The target is a bacterial aminoacyl-tRNA synthetase class I anticodon-binding domain-containing protein.

Target sequence: MDVFDLPQILRHNARFDLTKLQWLNGEYIRDLSADRFYELSVHALARAGIDTNPFPLAYVKAALDTCLGKVKLFSELPGYAGFYFVEEVSCDTEAAQKLFTPEAKPHLLKLRDALNQLTVFDAPTLETTLKDIARQLGIKPAALVHPVRLACTGKGAGPSLYHLLEVLGRTRVLQRLDRALTRVA

Starting minibinder sequence: ESLMHQVGKAAVEYEVFGGSEESRRLFRELAEAFSAYNRDPSPERRERLERAAEALERSLERER

Structure prediction before any mutation:
Amino acid sequence: MDVFDLPQILRHNARFDLTKLQWLNGEYIRDLSADRFYELSVHALARAGIDTNPFPLAYVKAALDTCLGKVKLFSELPGYAGFYFVEEVSCDTEAAQKLFTPEAKPHLLKLRDALNQLTVFDAPTLETTLKDIARQLGIKPAALVHPVRLACTGKGAGPSLYHLLEVLGRTRVLQRLDRALTRVA
Amino acid sequence: ESLMHQVGKAAVEYEVFGGSEESRRLFRELAEAFSAYNRDPSPERRERLERAAEALERSLERER
């Protein structure tokens, strides 16, 4: 009989049940009203050191709208949406080396210039523009989507790209693209 | 509101507002009561789980 295994067995069983409890957590979050989701989200972001107070309420709500139904734990929210509320994003050096390449640079510059000239900066127009640039360059849209997402969010996954770009707006999107272009190896 | 909804609510509120010694202790009791209920649902274990969720919610209300 191994008496020293008892605490690990109990801790292991608690972790299994805690995972199911976290699943219930996710179900409750999915059922929240939008207003309640916004309230709890602001608290969760603040707890992680992300202050939303400097931003217009309409911006905060638009950003959090892209997160509705996307998180199972509020502890995921800083990583999922924190990029909306920082001046500059950082990204993993390895990811940047893979996506901000000399080959990608002229592609990103062409897209950057097209985005700068848009009169309407909304999700449908952003999608059409990106896909048109990809077609003109003879590349797949993913070859633009992935580096743009990394540049704008610092992550490889997140909210719908064209909606997050619409929320960030032209100024932030161009600033983040320009920063990514300086990182081209 | 169903028992599972009440448990989920308490867990979310702990995630957002918890962190004290008292709230951590009450969350541990919630997790233990939930585990016991899932292994063998009974009226007694249902009551324990309901009381654990209520106690945690009250503790979090007092702390914020």
């Amino acid at each position: 009989m191994d008496v020293f295994d008892l605490p690990q067995i109990l801790r292991h069983n608690a972790r299994f049940d805690l995972t199911k409890l976290q699943w219930l957590n996710g179900e409750y979050i999915r059922d929240l009203s939008a207003d309640r989701f916004y309230e709890l989200s602001v608290h969760a972001l603040a707890r992680a050191g992300i202050d939303t107070n400097p931003f217009p309420l309409a911006y905060v709500k638009a950003a959090l709208d892209t997160c509705l139904g996307k998180v199972k734990l509020f502890s995921e929210l800083p990583g999922y949406a924190g990029f909306y509320f920082v001046e500059e994003v950082s990204c993993d050096t390895e990811a940047a080396q893979k996506l901000f390449t000399p080959e990608a640079k002229p592609h990103l510059l062409k897209l950057r210039d097209a985005l700068n000239q848009l009169t309407v900066f909304d999700a449908p127009t952003l999608e059409t523009t990106l896909k048109d640039i990809a077609r003109q360059l003879g590349i797949k849209p993913a070859a633009l989507v992935h580096p743009v997402r990394l540049a704008c969010t610092g992550k490889g996954a997140g909210p719908s790209l064209y909606h997050l770009l619409e929320v960030l707006g032209r100024t932030r999107v161009l600033q983040r693209l320009d920063r990514a272009l300086t990182r081209v190896a | 509101e169903s028992l599972m909804h009440q448990v989920g609510k308490a867990a979310v509120e702990y995630e957002v507002f918890g962190g004290s010694e008292e709230s951590r202790r009450l969350f541990r009791e919630l997790a233990e009561a939930f585990s016991a209920y899932n292994r063998d649902p009974s009226p007694e274990r249902r009551e324990r789980l309901e009381r654990a969720a209520e106690a945690l919610e009250r503790s979090l209300e007092r702390e914020r």

All structures described here were computed, and every effect on binding is an estimate that has not been tested by experiment.

The first variant, E15→A, removed a carboxylate from the binder's first helix. In the starting design, which served as the initial baseline, E15 formed hydrogen bonds with target N25 and S75 and with the backbone of F74 and S75, while resting against L73 and F74. The substitution was predicted to impair binding severely, and no reliable model of the complex emerged. Alanine can neither reach these groups nor accept their hydrogen bonds, so the glutamate was probably an anchor.

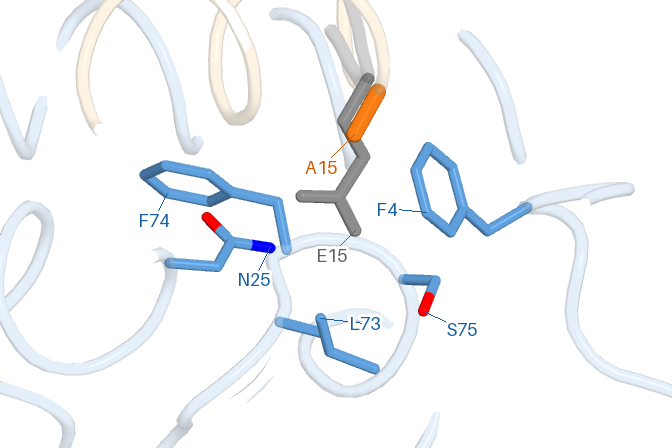
E15→A near target N25, L73, F74 and S75, with the old side chain in gray, the new one in orange and the target's residues in blue. These views use one predicted model apiece and draw its polar contacts as dashes; the discussion ignores those that don't recur across predictions.

E15→L + S35→T placed a hydrophobic side chain at the same site and added a methyl group to S35, a second-helix residue that lay against target D17 and hydrogen-bonded to it. Computed binding fell sharply, and the binder's position was left uncertain. Leucine restores bulk but offers nothing to hydrogen-bond donors, which could account for the result, although a contribution from the threonine could not be excluded.

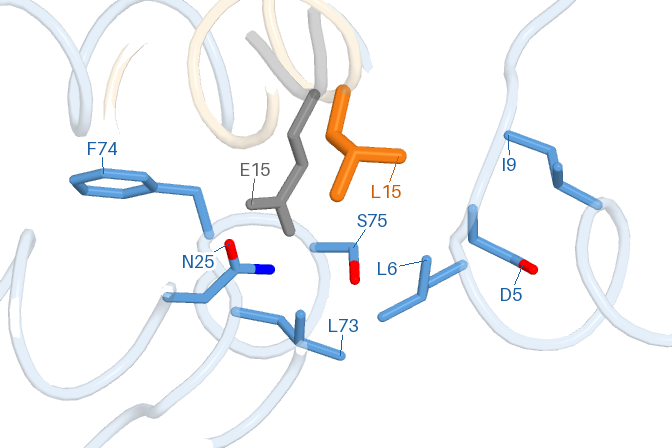
E15→L with target N25, L73, F74 and S75.

In F27→S + R39→V, both substitutions lay in the second helix, where F27 packed against target L21 and R39 only grazed D17. The pair was predicted to impair binding greatly and gave no dependable bound arrangement. Serine may have left a gap in the hydrophobic surface over L21, and valine is less suited to a helix than arginine, but the two effects were not separated.

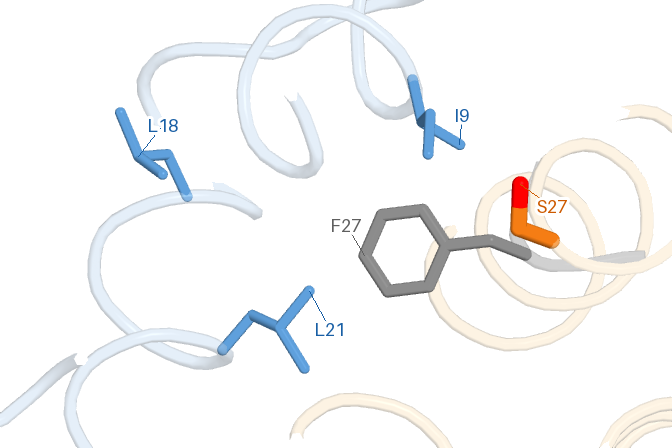
F27→S with target I9, L18 and L21.

G8→A added a methyl group to the first helix at a point where glycine made only marginal contact with target L24 and Y28. Computed binding was essentially unchanged, and the starting design remained the baseline. The alanine packed against both residues, and binder V16 picked up contacts with target L40 and H43. There appeared to be room for a methyl group, but the added contacts brought no clear benefit.

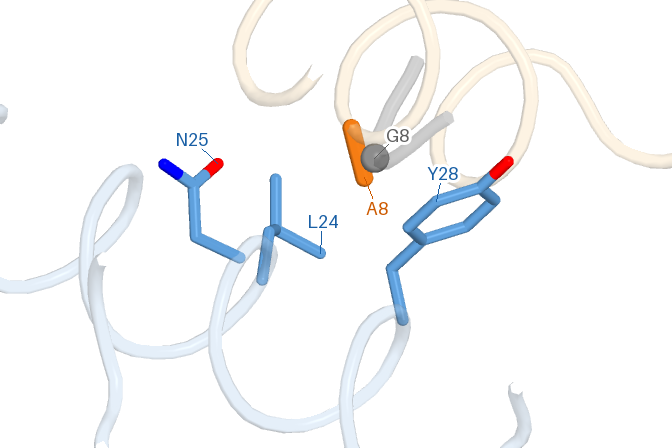
G8→A with target L24, N25 and Y28.

One helical turn along, A11→S put a hydroxyl on a small side chain that had rested against target L21. This substitution was predicted to improve binding, and the variant became the baseline. In place of the L21 contact, S11 formed a hydrogen bond with target N25, while binder V16 came into contact with target L40. The amide of N25 already engaged binder E15 and the backbone of V12, and serine probably helped by extending that polar network with very little added volume.

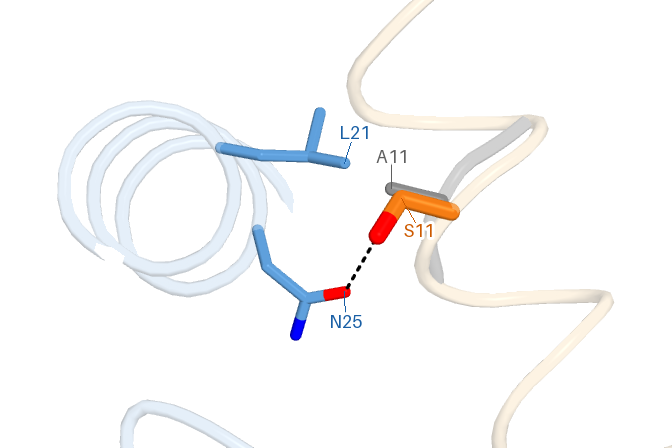
A11→S with target L21 and N25.

G8→Y introduced an aromatic ring where the binder's glycine lay at the edge of contact with target L24 and Y28. Computed binding dropped steeply, with no convincing placement of the binder. Since alanine had been tolerated, the likely difficulty was size: a helix that passes this close to its partner leaves little space for a tyrosine.

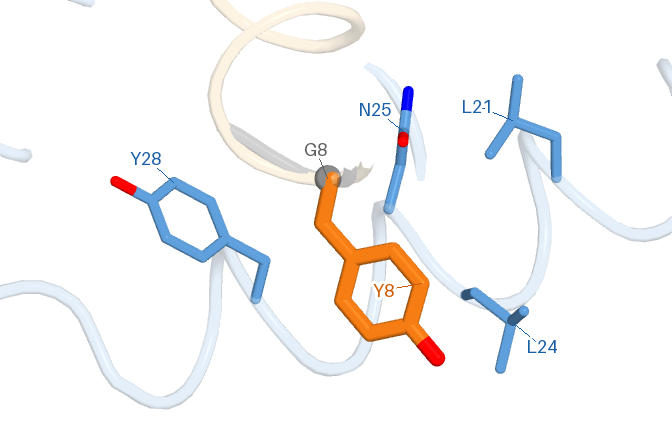
G8→Y with target L21, L24, N25 and Y28.

H5→R + K9→R changed two residues on successive turns of the first helix, both of which packed against target Y28. Computed binding went up, and both arginines joined S11 in the baseline. Each kept the contact with Y28, and R5 also formed a salt bridge with target D31. Arginine can lie along an aromatic ring while presenting its charge to a carboxylate beyond it. The salt bridge was thus a plausible source of the gain, though neither substitution was examined alone.

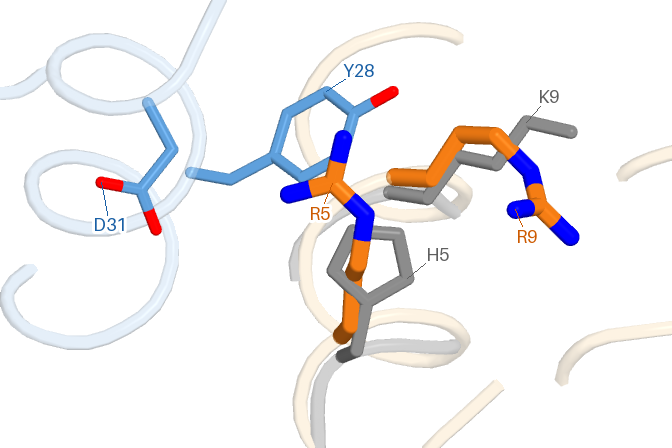
H5→R + K9→R with target Y28 and D31.

The variant Y14→Q + S35→R altered a first-helix tyrosine that brushed target R47, together with the serine that hydrogen-bonded to target D17. A large impairment of binding was predicted, and the complex could not be modeled with confidence. Although arginine complements aspartate in charge, it may have been too long for a site that serine reached at close range. Loss of the tyrosine could also have disturbed the binder's own packing, so the cause remained unresolved.

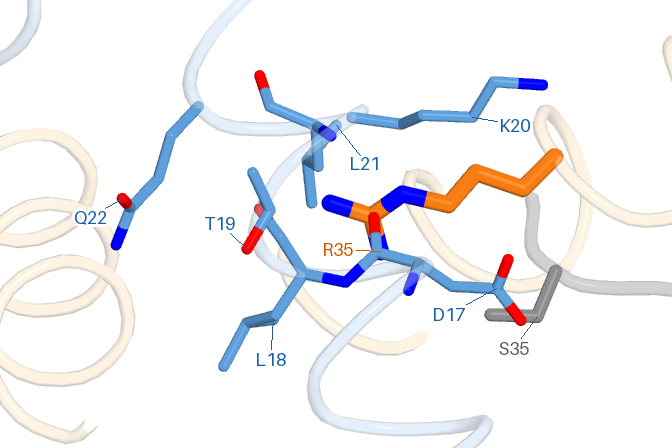
S35→R, with the variant overlaid on the earlier design's pose, near target D17, L18, K20 and L21.

E15→A was then applied to the baseline containing R5, R9 and S11. Here the glutamate still hydrogen-bonded to target N25, S75 and the backbone of F74 and S75, and it packed against residues 73 to 75. Computed binding went down, though less steeply than when the same substitution was made in the starting design. A15 had only faint contact with target V3 and R47. The substitutions adopted in the meantime may have helped hold the binder in place, but they did not make up for the lost hydrogen bonds.

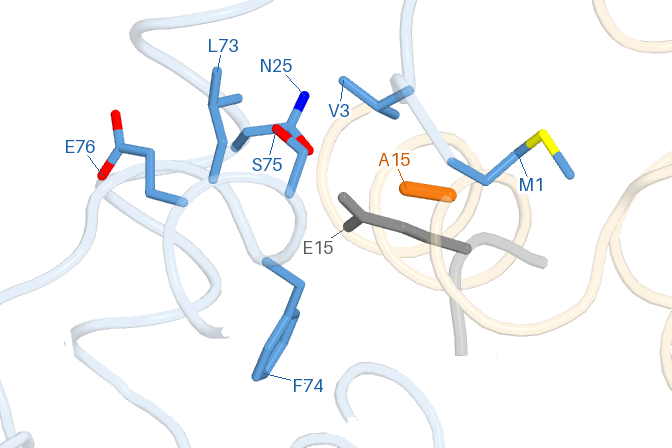
E15→A with target V3, N25, L73, F74 and S75.

E15→A + R64→Q combined removal of that glutamate with neutralization of the binder's C-terminal residue. R64 had been close to the similarly charged target R36 in the starting design, but had no persistent target contact in the current baseline. This pair was also predicted to impair binding. A15 merely skimmed target R47, and Q64 found no stable partner. The outcome resembled that of E15→A alone, suggesting that the terminal charge mattered little beside the loss of the carboxylate.

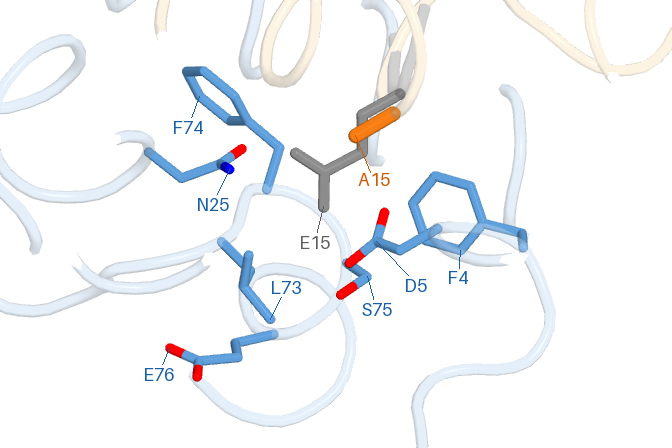
E15→A with target N25, L73, F74 and S75.

F34→I exchanged an aromatic side chain for a branched aliphatic one in the second helix, where the phenylalanine covered target K20, L21 and L24. Predicted binding stayed about level, and the baseline kept F34. Isoleucine contacted the same target residues, although binder V7 lost its packing against L24 and the backbone of V12 lost its hydrogen bond to N25. The two leucines and the hydrocarbon portion of the lysine apparently accepted a nonpolar partner without requiring a ring.

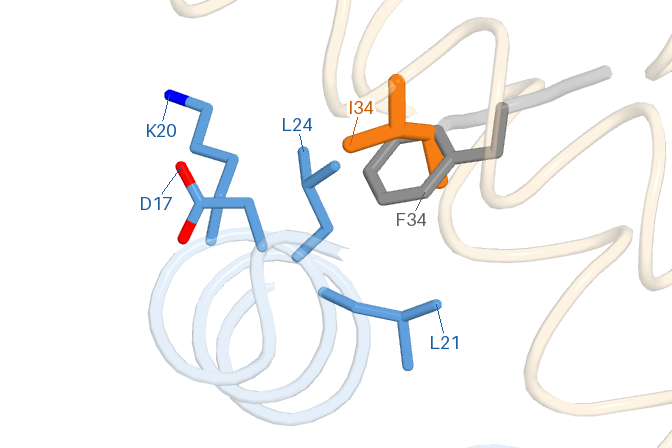
F34→I with target D17, K20, L21 and L24.

V12→F + F34→W enlarged a hydrophobic residue on each of the first two helices. V12 sat among target N25, Y28, I29 and F74, with its backbone hydrogen-bonded to N25, while F34 lay over K20, L21 and L24. Computed binding went far down, and no trustworthy complex was obtained. Crowding around the closely surrounded valine was a reasonable explanation, but the tryptophan might also have been too large for its site.

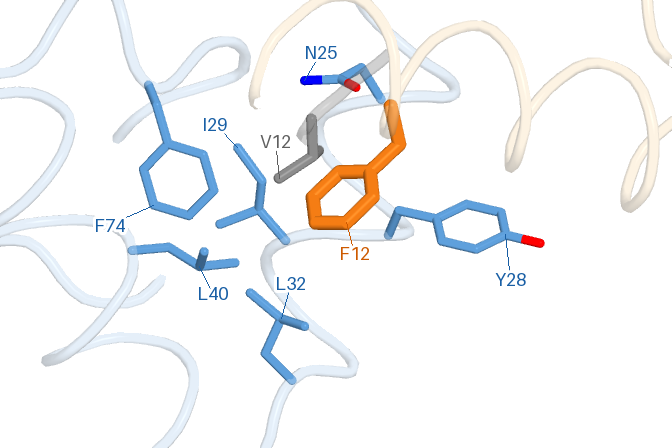
V12→F with target N25, Y28, I29 and F74.

With G8→I, a branched side chain replaced the glycine that lightly touched target L24, N25 and Y28. The substitution was predicted to impair binding substantially. I8 did pack against L24 and Y28, but the surrounding interface shifted. Binder M4 and V7 lost contact with target L24, and S11 lost its hydrogen bond to N25; V7 and S11 now met target L21, and binder F27 met L18. Isoleucine seemed to act as a wedge, displacing the helix from its more useful contacts. Together with the alanine and tyrosine variants, this pointed to a tight size limit at position 8.

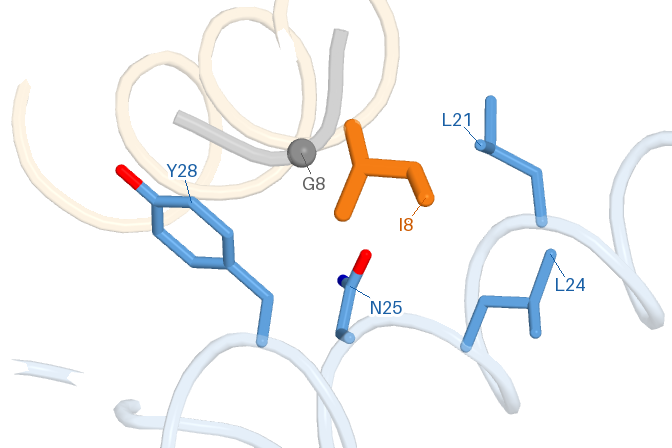
G8→I with target L21, L24, N25 and Y28.

R5→A + F34→A shortened both the arginine that engaged target Y28 and D31 and the phenylalanine that covered target K20, L21 and L24. Computed binding declined. A5 retained only a trace of contact with Y28 and could form no salt bridge, and A34 had no lasting contact with the target. A new contact between binder R28 and target I9 did not compensate. Either truncation could have been responsible, since each removed interactions from a different part of the interface.

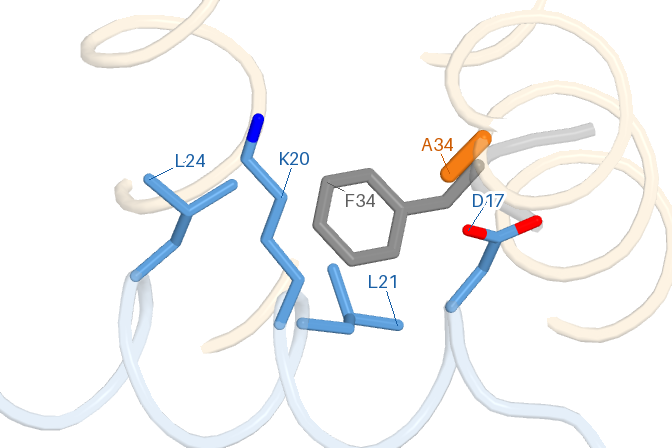
F34→A with target D17, K20, L21 and L24.

Near the start of the first helix, M4→Y replaced a methionine that leaned on target L24. No appreciable change in binding was predicted, and the substitution was not carried forward. Y4 preserved the L24 contact and both packed against and hydrogen-bonded to target K20, while binder Y14 and E15 gained contacts with target V3. Position 4 thus had space for a ring, but the contacts did not explain why no gain followed.

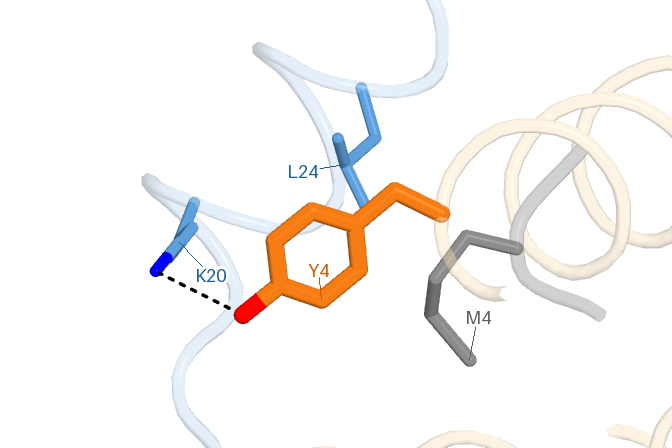
M4→Y with target K20 and L24.

A31→F + E44→A enlarged a second-helix alanine that scarcely reached target L18 and L21, and removed a third-helix charge that had no regular contact with the target. The combination was predicted to improve binding and became the baseline. F31 packed against target A14, D17 and L18, and binder S11 made contact with target L21, whereas A44 remained out of contact. The ring probably filled space that alanine had left vacant, although an indirect contribution from E44→A was not ruled out.

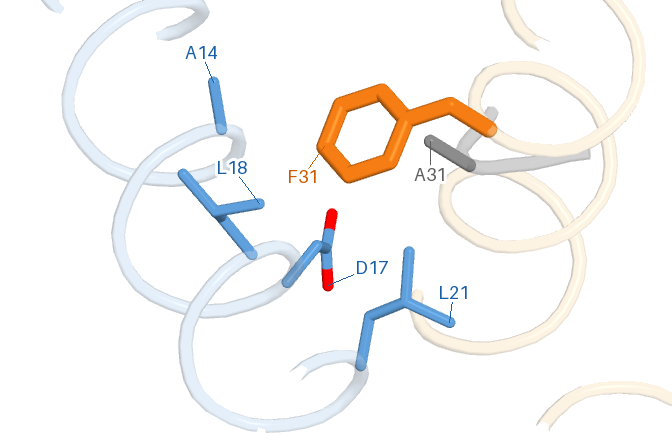
A31→F with target A14, D17, L18 and L21.

The best design overall carried H5→R + K9→R + A11→S + A31→F + E44→A. Its computed binding was far better than that of the starting design, and its interface was modeled with confidence.

Final minibinder sequence: ESLMRQVGRASVEYEVFGGSEESRRLFRELFEAFSAYNRDPSPARRERLERAAEALERSLERER

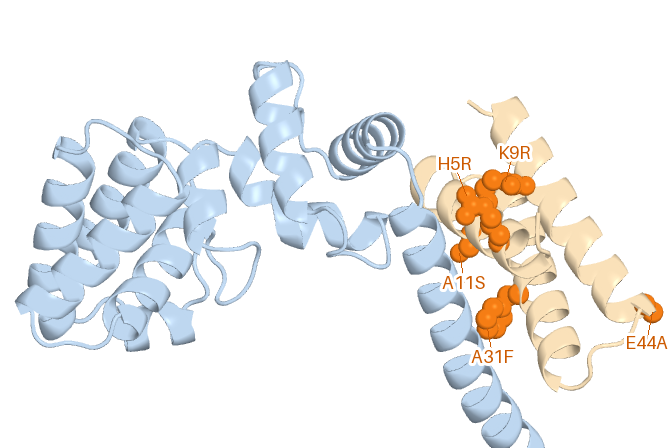
The whole final complex, with the target in pale blue, the binder in pale orange and the side chains that differ from the starting design as orange spheres.

For this target, the predictions favored a precise polar anchor flanked by hydrophobic packing. The best-supported requirement was glutamate at binder position 15, hydrogen-bonded to target N25, S75 and the backbone of F74 and S75, with serine at position 11 adding to the network around N25. Along the same helix, the favored design placed arginines at positions 5 and 9 against target Y28, with R5 reaching D31. Binder M4 and V7 covered target L24, V12 fitted among N25, Y28, I29 and F74, and V16 and F17 lay against H43 and its surroundings.

On the second helix, the predictions favored sizable nonpolar side chains: phenylalanine at position 27 against target L21, phenylalanine at 31 against A14, D17 and L18, and phenylalanine or isoleucine at 34 over K20, L21 and L24. Binder S35, N38 and R39 supplied polar partners for target D17. The clearest changes to avoid were loss of the carboxylate at position 15 and a bulky side chain at position 8, where only glycine and alanine were tolerated. Enlarging residue 12 or 35, shrinking residue 27, and cutting residue 5 or 34 back to alanine were also disfavored, though only in paired substitutions. Added bulk appeared useful where the interface had space to fill, and extra contacts alone did not ensure better predicted binding.